The target was a TetR family transcriptional regulator C-terminal domain-containing protein from Pseudonocardiaceae.

Target sequence: MTSLNRPGPALDTVRDFIRSYVTECREDAERKGCLVTNTATELLPRDAKAARRVDIAFGELEAALAGTLSRAQQEGDLAPDKDPRALARFLVTFIQGIRVVGKTDDARRLHEAVDQALSLLA

Starting minibinder sequence: SGASAALFQQFFSPRILEFLAKQGAPAARLLRDLREIVEDLAEESGDPEFRRLADEMREIERTQGDGVSADEVIRKSREVQAELRRQ

This is the structural model for those sequences.
Amino acid sequence: MTSLNRPGPALDTVRDFIRSYVTECREDAERKGCLVTNTATELLPRDAKAARRVDIAFGELEAALAGTLSRAQQEGDLAPDKDPRALARFLVTFIQGIRVVGKTDDARRLHEAVDQALSLLA
Amino acid sequence: SGASAALFQQFFSPRILEFLAKQGAPAARLLRDLREIVEDLAEESGDPEFRRLADEMREIERTQGDGVSADEVIRKSREVQAELRRQ
Repeated sequence: MTSLNRPGPALDTVRDFIRSYVTECREDAERKGCLVTNTATELLPRDAKAARRVDIAFGELEAALAGTLSRAQQEGDLAPDKDPRALARFLVTFIQGIRVVGKTDDARRLHEAVDQALSLLA
Repeated sequence: SGASAALFQQFFSPRILEFLAKQGAPAARLLRDLREIVEDLAEESGDPEFRRLADEMREIERTQGDGVSADEVIRKSREVQAELRRQ
């Protein structure tokens, strides 16, 4: 009768995703192929097709994060007074900022910023 | 320019697509979105490898439809990422 399928650690899934994204941004910044480090926001005013794709991609990533955070709430790991959609919007914005700053910032400052951002999920 | 490369790295990398698929995004939709970005990469860069990858993804869409696996989509994303890194 014991539950063999305990609810997954949805909150850990979000944390792991954010940390992995930041690690990948730093690895990309260390490569000499600079073409992959441009930000989508640099390109939005000049390219309507790119702007629409960015808007859609933000929405899809936000929805996935919000759904995962909502499941974390259902599992009891995210406080019931937190707003999963608002947190997801914040996290999507945060990781875009990390992609910009990660090109020139040191690892310790980035890890401290990530820790601060993830503390909102406590 | 670099618009599509930036979009790929920020929103369609293997880590992003793996996360989206695990959270329930349909693999067929992820593949279509990835293919569209890779077609833009091919046009922007002139690199025939991106055209080849886009053509492969189009064939997968045609033959597998809604039956495409998340693993296959993530694998294609890794191939795109590897090609971007060679540049």

All structures and effects on binding described here came from computational predictions of the complex, not from measurements.

The first round made the swaps A6Q and L20G in the starting binder, and the pair was predicted to destabilize the complex strongly. Gln6 gained a hydrogen bond to target Thr39, but target Leu61 lost contact with binder positions 19 and 20. Glycine has no side chain to cover a hydrophobic surface and tends to loosen a helix, which probably outweighed the new bond.

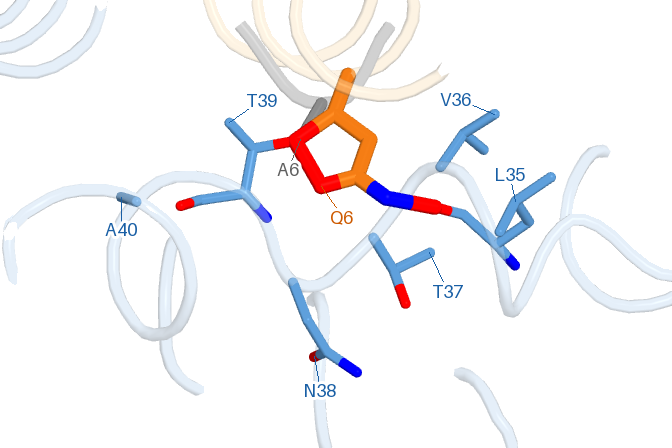
The A6Q swap, with the old side chain in gray, the new one in orange and target residues, including Asn38, Thr39 and Ala40, in blue. Only one of the repeated predictions is pictured each time, with dashes for its possible hydrogen bonds; the text counts only contacts that most of the models share.

Round 2 combined L7N, F19L and L84Y, which were also predicted to destabilize the complex greatly. Leu19 kept target Phe17, Ala64 and Leu65 but no longer reached Thr13 or Leu61. Polar Asn7 only grazed the target, where leucine had rested against its Arg53 and Val54. The binder shifted, and new contacts, including those of Tyr84 with target Lys32, apparently could not replace the lost hydrophobic packing.

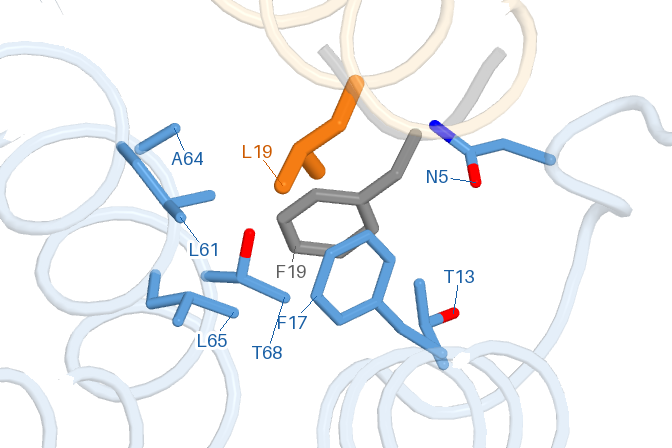
The F19L swap among target Thr13, Phe17, Leu61, Ala64 and Leu65.

With A3P, A25V and D33R in round 3, predicted stability was essentially unchanged, and the starting design was retained. Arg33 replaced a like-charge pairing with target Glu60 by a salt bridge, while Pro3 only brushed the target and Val25 made no lasting contact. The better charge match brought no evident benefit in this combination.

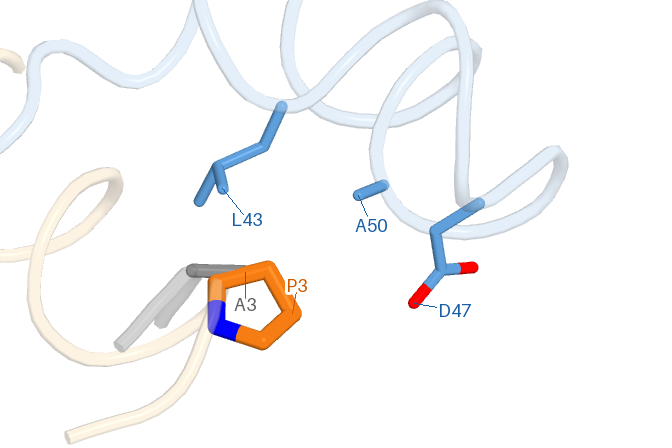
The A3P swap near target Leu43, Asp47 and Ala50.

Round 4 paired L7I with D33R and was predicted to stabilize the complex, so both swaps entered the best design so far. Ile7 kept target Val54 and traded Arg53 for Ala50, a nonpolar setting suited to its branched side chain. Arg33 lay against target Ile56, and the repulsion from Glu60 was gone. Either change could have contributed.

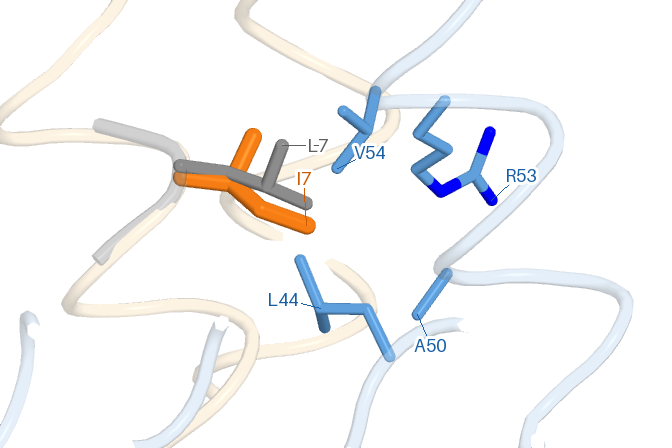
The L7I swap with target Leu44, Ala50, Arg53 and Val54.

In round 5, Q10M, I16V and E36Q together were predicted to stabilize the complex further, and all were carried forward. Met10 kept target Arg99, added Gln96 and formed a backbone hydrogen bond with target Tyr21. Val16 preserved the contacts with target Phe17 and Tyr21, and Gln36 held target Arg53 by a hydrogen bond in place of a salt bridge. Binder Phe11 also reached target Leu61 and Gln96, suggesting a closer fit of the first helix, although no swap could be credited alone.

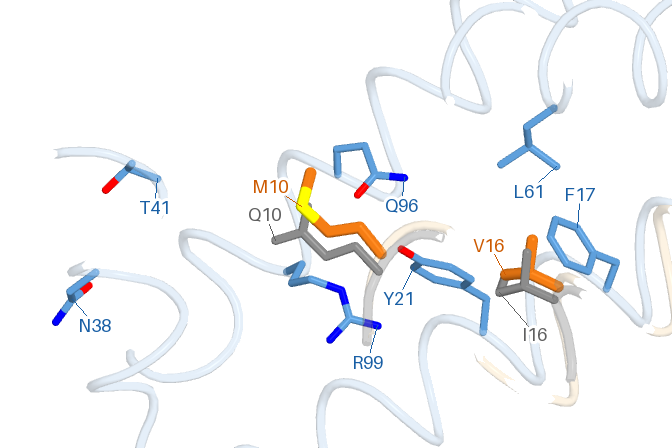
The Q10M and I16V swaps with target Phe17, Tyr21, Gln96 and Arg99.

Round 6 tested F19A alone, and the prediction was a large destabilization. Phe19 had spanned target Thr13, Phe17, Leu61, Ala64 and Leu65, whereas alanine only skimmed Ala64. Binder Phe11 and Gln23 lost packing as well. The ring therefore appeared to be an anchor that filled a largely hydrophobic pocket and kept other side chains seated.

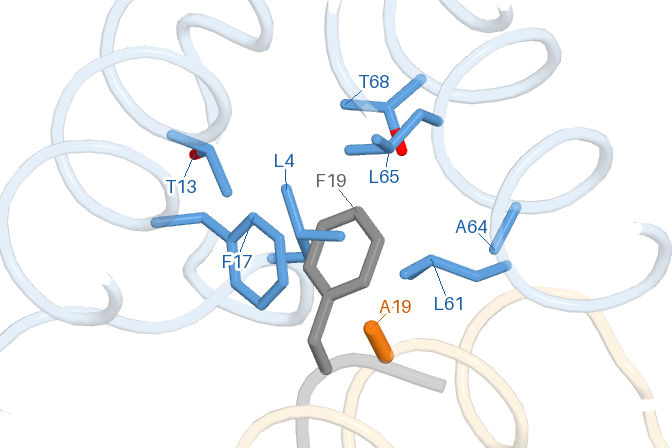
The F19A swap with target Thr13, Phe17, Leu61, Ala64 and Leu65.

M10L and V80F, introduced in round 7, were predicted to destabilize the complex. Leu10 retained its interactions with target Tyr21 and Arg99 but lost Gln96, and binder Phe11 and Leu20 parted from target Leu61 and Glu60, respectively. Branched leucine may have lacked the reach of flexible methionine. Phe80 made no consistent target contact, though it could have affected the binder's fold.

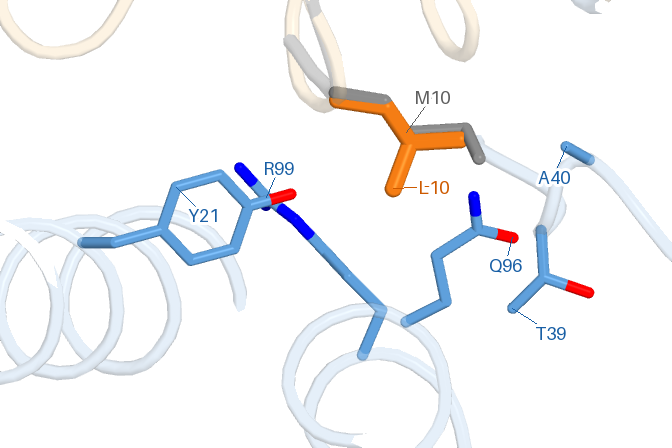
The M10L swap beside target Tyr21, Gln96 and Arg99.

Round 8 brought Q23M, A25V and K76R, a set predicted to destabilize the complex. Met23 rested on target Ala64 and Thr68 but gave up the glutamine's hydrogen bonds to Thr68 and Arg71. Val25 met target Glu60, and Arg76 stayed off the interface. The added nonpolar contact was probably a poor exchange for an amide that satisfied polar partners.

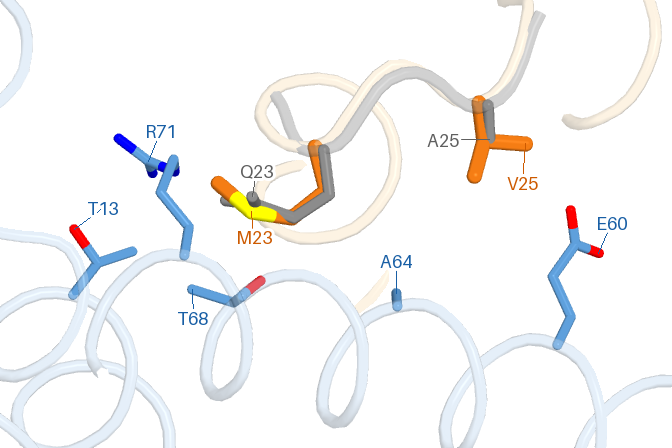
The Q23M and A25V swaps with target Glu60, Ala64, Thr68 and Arg71.

The round 9 swaps, G2D and F11Y, made no appreciable difference to predicted stability and were not kept. Tyr11 retained the phenylalanine's contacts with target Val54, Ala57, Phe58 and Gln96, losing only Leu61, while Asp2 remained peripheral. The site seemed to tolerate a hydroxyl group as long as the six-membered ring remained.

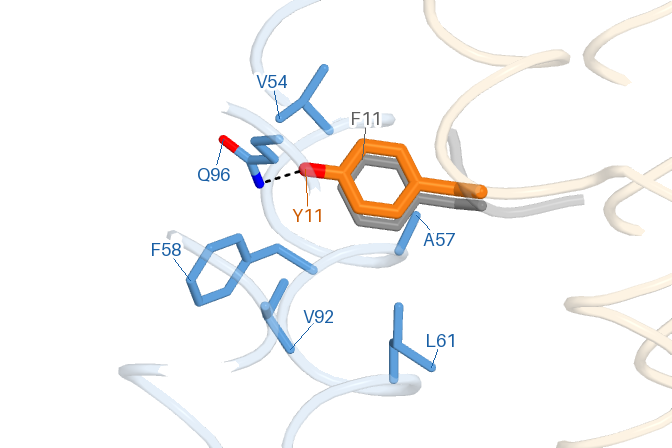
The F11Y swap among target Val54, Ala57, Phe58, Leu61 and Gln96.

Round 10 joined F11V with L20Y and was predicted to destabilize the complex severely. Val11 lost target Val54 and Gln96, and Tyr20 exchanged target Glu60 for Ala64. The binder moved, separating its Ile7 from target Ala50 and its Gln36 and Ile37 from target Arg53. Shrinking one interface side chain while enlarging another may have upset the fit of the helices.

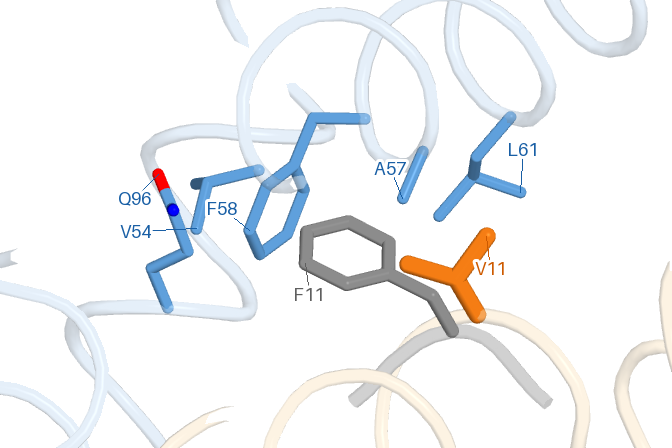
The F11V swap with target Val54, Ala57, Phe58, Leu61 and Gln96.

On its own, F11H in round 11 was predicted to destabilize the complex strongly. His11 still met target Ala57 and Phe58 but not Val54, Leu61 or Gln96. Histidine is aromatic, yet smaller and more polar than phenylalanine. Taken with the tolerance of tyrosine, this suggested that the site needed a broad hydrophobic ring face.

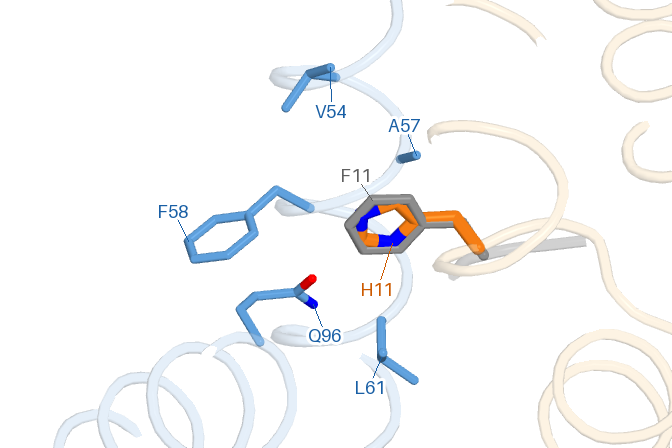
The F11H swap facing target Val54, Ala57, Phe58, Leu61 and Gln96.

Q9I, the only swap in round 12, left predicted stability about level and was not adopted. Ile9 preserved the backbone hydrogen bond with target Arg99 and added packing against that residue. A main-chain interaction can survive a change of side chain, which may explain the indifference of this position.

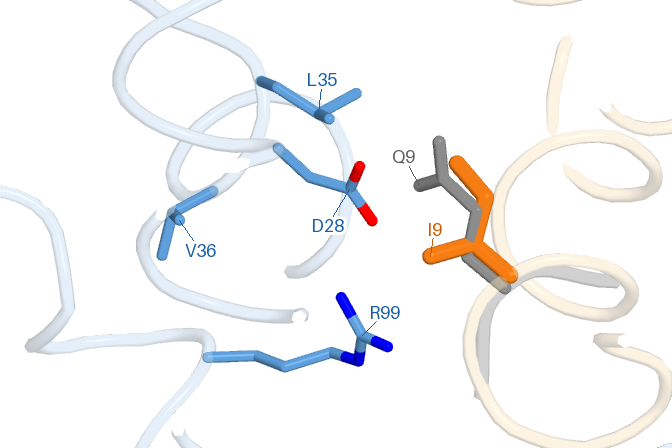
The Q9I swap near target Asp28, Leu35, Val36 and Arg99.

Round 13 made the single swap R15V, which was predicted to stabilize the complex and joined the best design so far. Arg15 had lain against target Ser20 and Glu24 and formed a salt bridge with the latter. Val15 kept both neighbors, made a backbone hydrogen bond with Glu24 and reached target Phe17 and Tyr21, while binder Arg85 gained packing against target Glu27. Covering the aromatic patch with a compact nonpolar group was apparently worth more than the salt bridge.

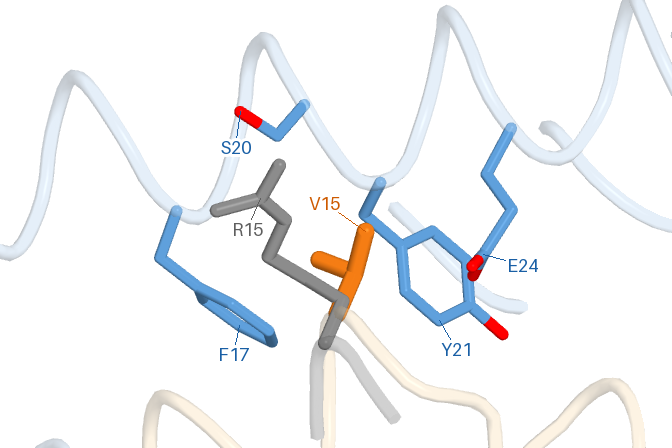
The R15V swap with target Phe17, Ser20, Tyr21 and Glu24.

For V16Y, L30I and R85W in round 14, the prediction was a destabilized complex. Trp85 hydrogen-bonded to target Asp28 but forfeited the arginine's salt bridges with Glu27 and Asp28. Tyr16 added target Leu61, and Ile30 had no lasting partner. The binder's first helix gained contacts with target Thr39 and Arg53, but its Met10 and Phe11 lost target Gln96. Both the missing charge and crowding at position 16 were plausible causes.

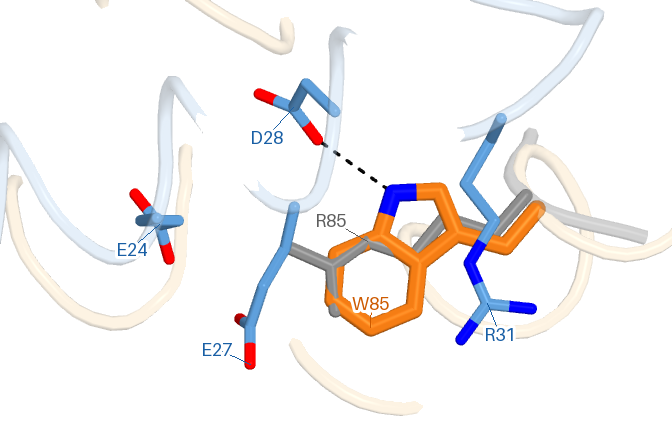
The R85W swap beside target Glu24, Glu27, Asp28 and Arg31.

Round 15 introduced A6I, F11L and R85K, which were predicted to destabilize the complex. Ile6 picked up target Ala40, but Leu11 fell short of target Gln96 while keeping Val54, Ala57 and Phe58. Lys85, despite its positive charge, did not reproduce the salt bridges with target Glu27 and Asp28. Arginine's broader charged group may span those acids better, although its loss could not be separated from that of the ring.

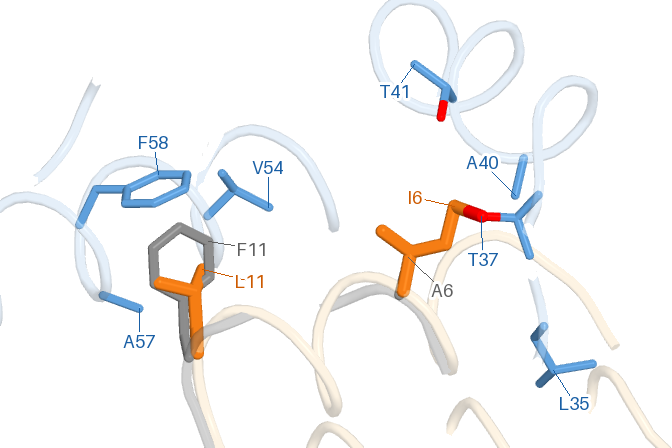
The F11L and A6I swaps with target Ala40, Val54, Ala57 and Phe58.

P14K, F19I and R29Y followed in round 16, with a large predicted destabilization. Of the target pocket that had held Phe19, isoleucine reached only Phe17, and binder Phe11, Phe12 and Leu20 also lost contacts. Tyr29 replaced a salt bridge to target Glu60 with a hydrogen bond and packing, while Lys14 stayed at the margin. Given the F19A result, the underfilled pocket was the likeliest cause.

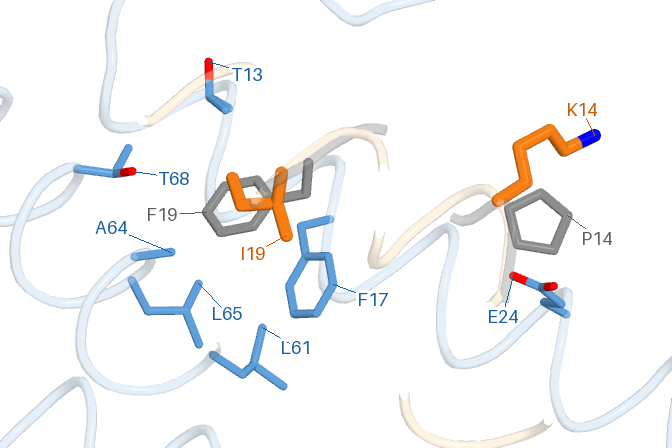
The F19I and P14K swaps with target Thr13, Phe17, Glu24, Leu61 and Leu65.

In round 17, F12L, L20W and R29K were predicted to destabilize the complex. Leu12 lost target Ala57, Lys29 lost the salt bridge with target Glu60, and Trp20 lay on target Glu60 and Ala64 instead of Glu60 and Leu61. Binder Ile7 also came away from target Ala50 and Val54. As with tyrosine, a bulky ring at position 20 may have disturbed the first helix, though neither was tested alone.

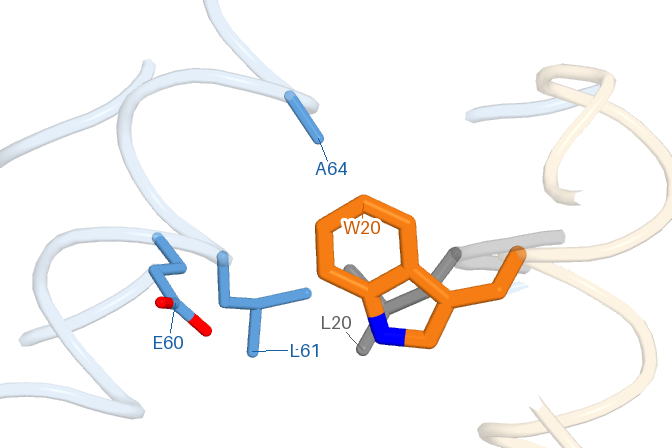
The L20W swap next to target Glu60, Leu61 and Ala64.

Round 18 combined V15E and F19Y, and the complex was predicted to be destabilized. Tyr19 kept the pocket contacts and added hydrogen bonds to target Thr68 and the backbone of Ala64. Glu15, however, left target Phe17, Ser20 and Tyr21 and placed a negative charge beside Glu24, which lost its hydrogen bond with binder Ser13. The contacts pointed to position 15, without excluding a cost from the tyrosine.

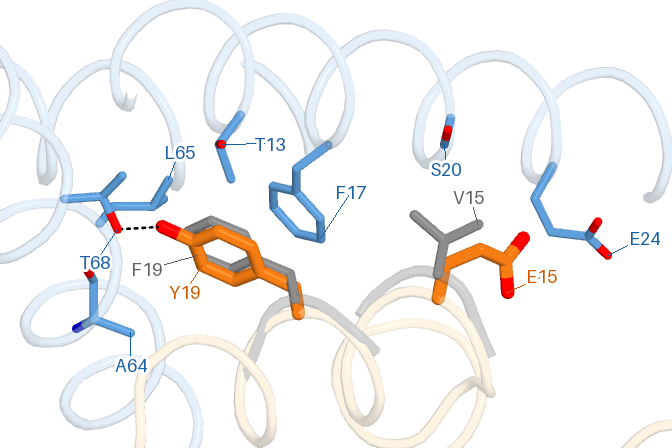
The F19Y and V15E swaps with target Phe17, Ser20, Glu24, Ala64 and Thr68.

F12L, Q23T and R29Y in round 19 were predicted to be roughly neutral and were not kept. Leu12 lost target Ala57, and Thr23 stayed against target Thr68 without the hydrogen bonds to it and Arg71. Tyr29 held target Glu60 through packing and a hydrogen bond instead of a salt bridge, and binder Lys22 gained target Thr13. These gains may have offset the losses, and none of the replaced residues appeared indispensable.

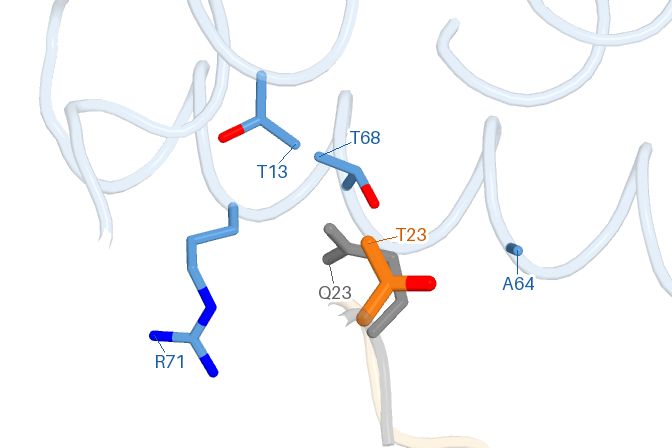
The Q23T swap with target Thr13, Ala64, Thr68 and Arg71.

The best design overall came from round 13 and carried L7I, Q10M, R15V, I16V, D33R and E36Q. Its complex was predicted to be far more stable than the starting one, and its interface was modelled with confidence.

Final binder sequence: SGASAAIFQMFFSPVVLEFLAKQGAPAARLLRRLRQIVEDLAEESGDPEFRRLADEMREIERTQGDGVSADEVIRKSREVQAELRRQ

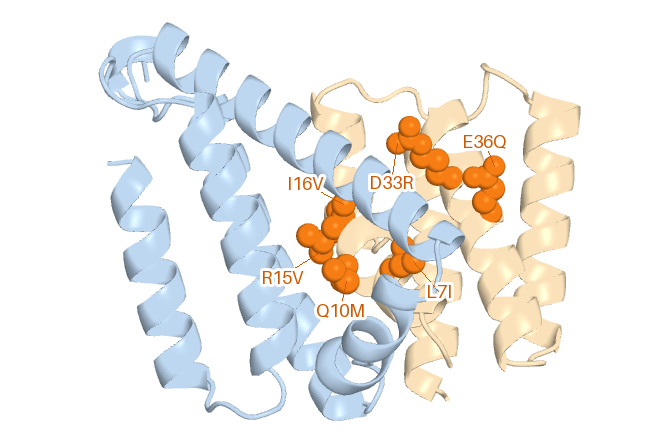
The whole final complex, with the target in pale blue, the binder in pale orange and side chains that differ from the start as orange spheres.

Against this target, the predictions favored a binder anchored by large hydrophobic rings: Phe19 in the pocket of target Thr13, Phe17, Leu61, Ala64 and Leu65, and Phe11, or possibly tyrosine, against target Val54, Ala57, Phe58 and Gln96. Around these they favored aliphatic side chains, with valines at 15 and 16 over target Phe17 and Tyr21, Ile7 at target Ala50 and Val54, Met10 at target Gln96 and Arg99, and Leu20 on target Leu61. Among the adopted swaps, only R15V was tested in isolation.

At the polar rim, the preferred design set Arg85 against target Glu27 and Asp28, Arg29 and Arg33 against target Glu60, Asp40 against target Lys49 and Arg53, and Gln23 against target Thr68 and Arg71, with some latitude at binder positions 23 and 29. The predictions argued most clearly against smaller side chains at binder positions 11 and 19. On the weaker evidence of combined swaps, they also disfavored glycine or a bulky ring at 20, a polar residue at 7, an acid at 15 and the loss of arginine at 85.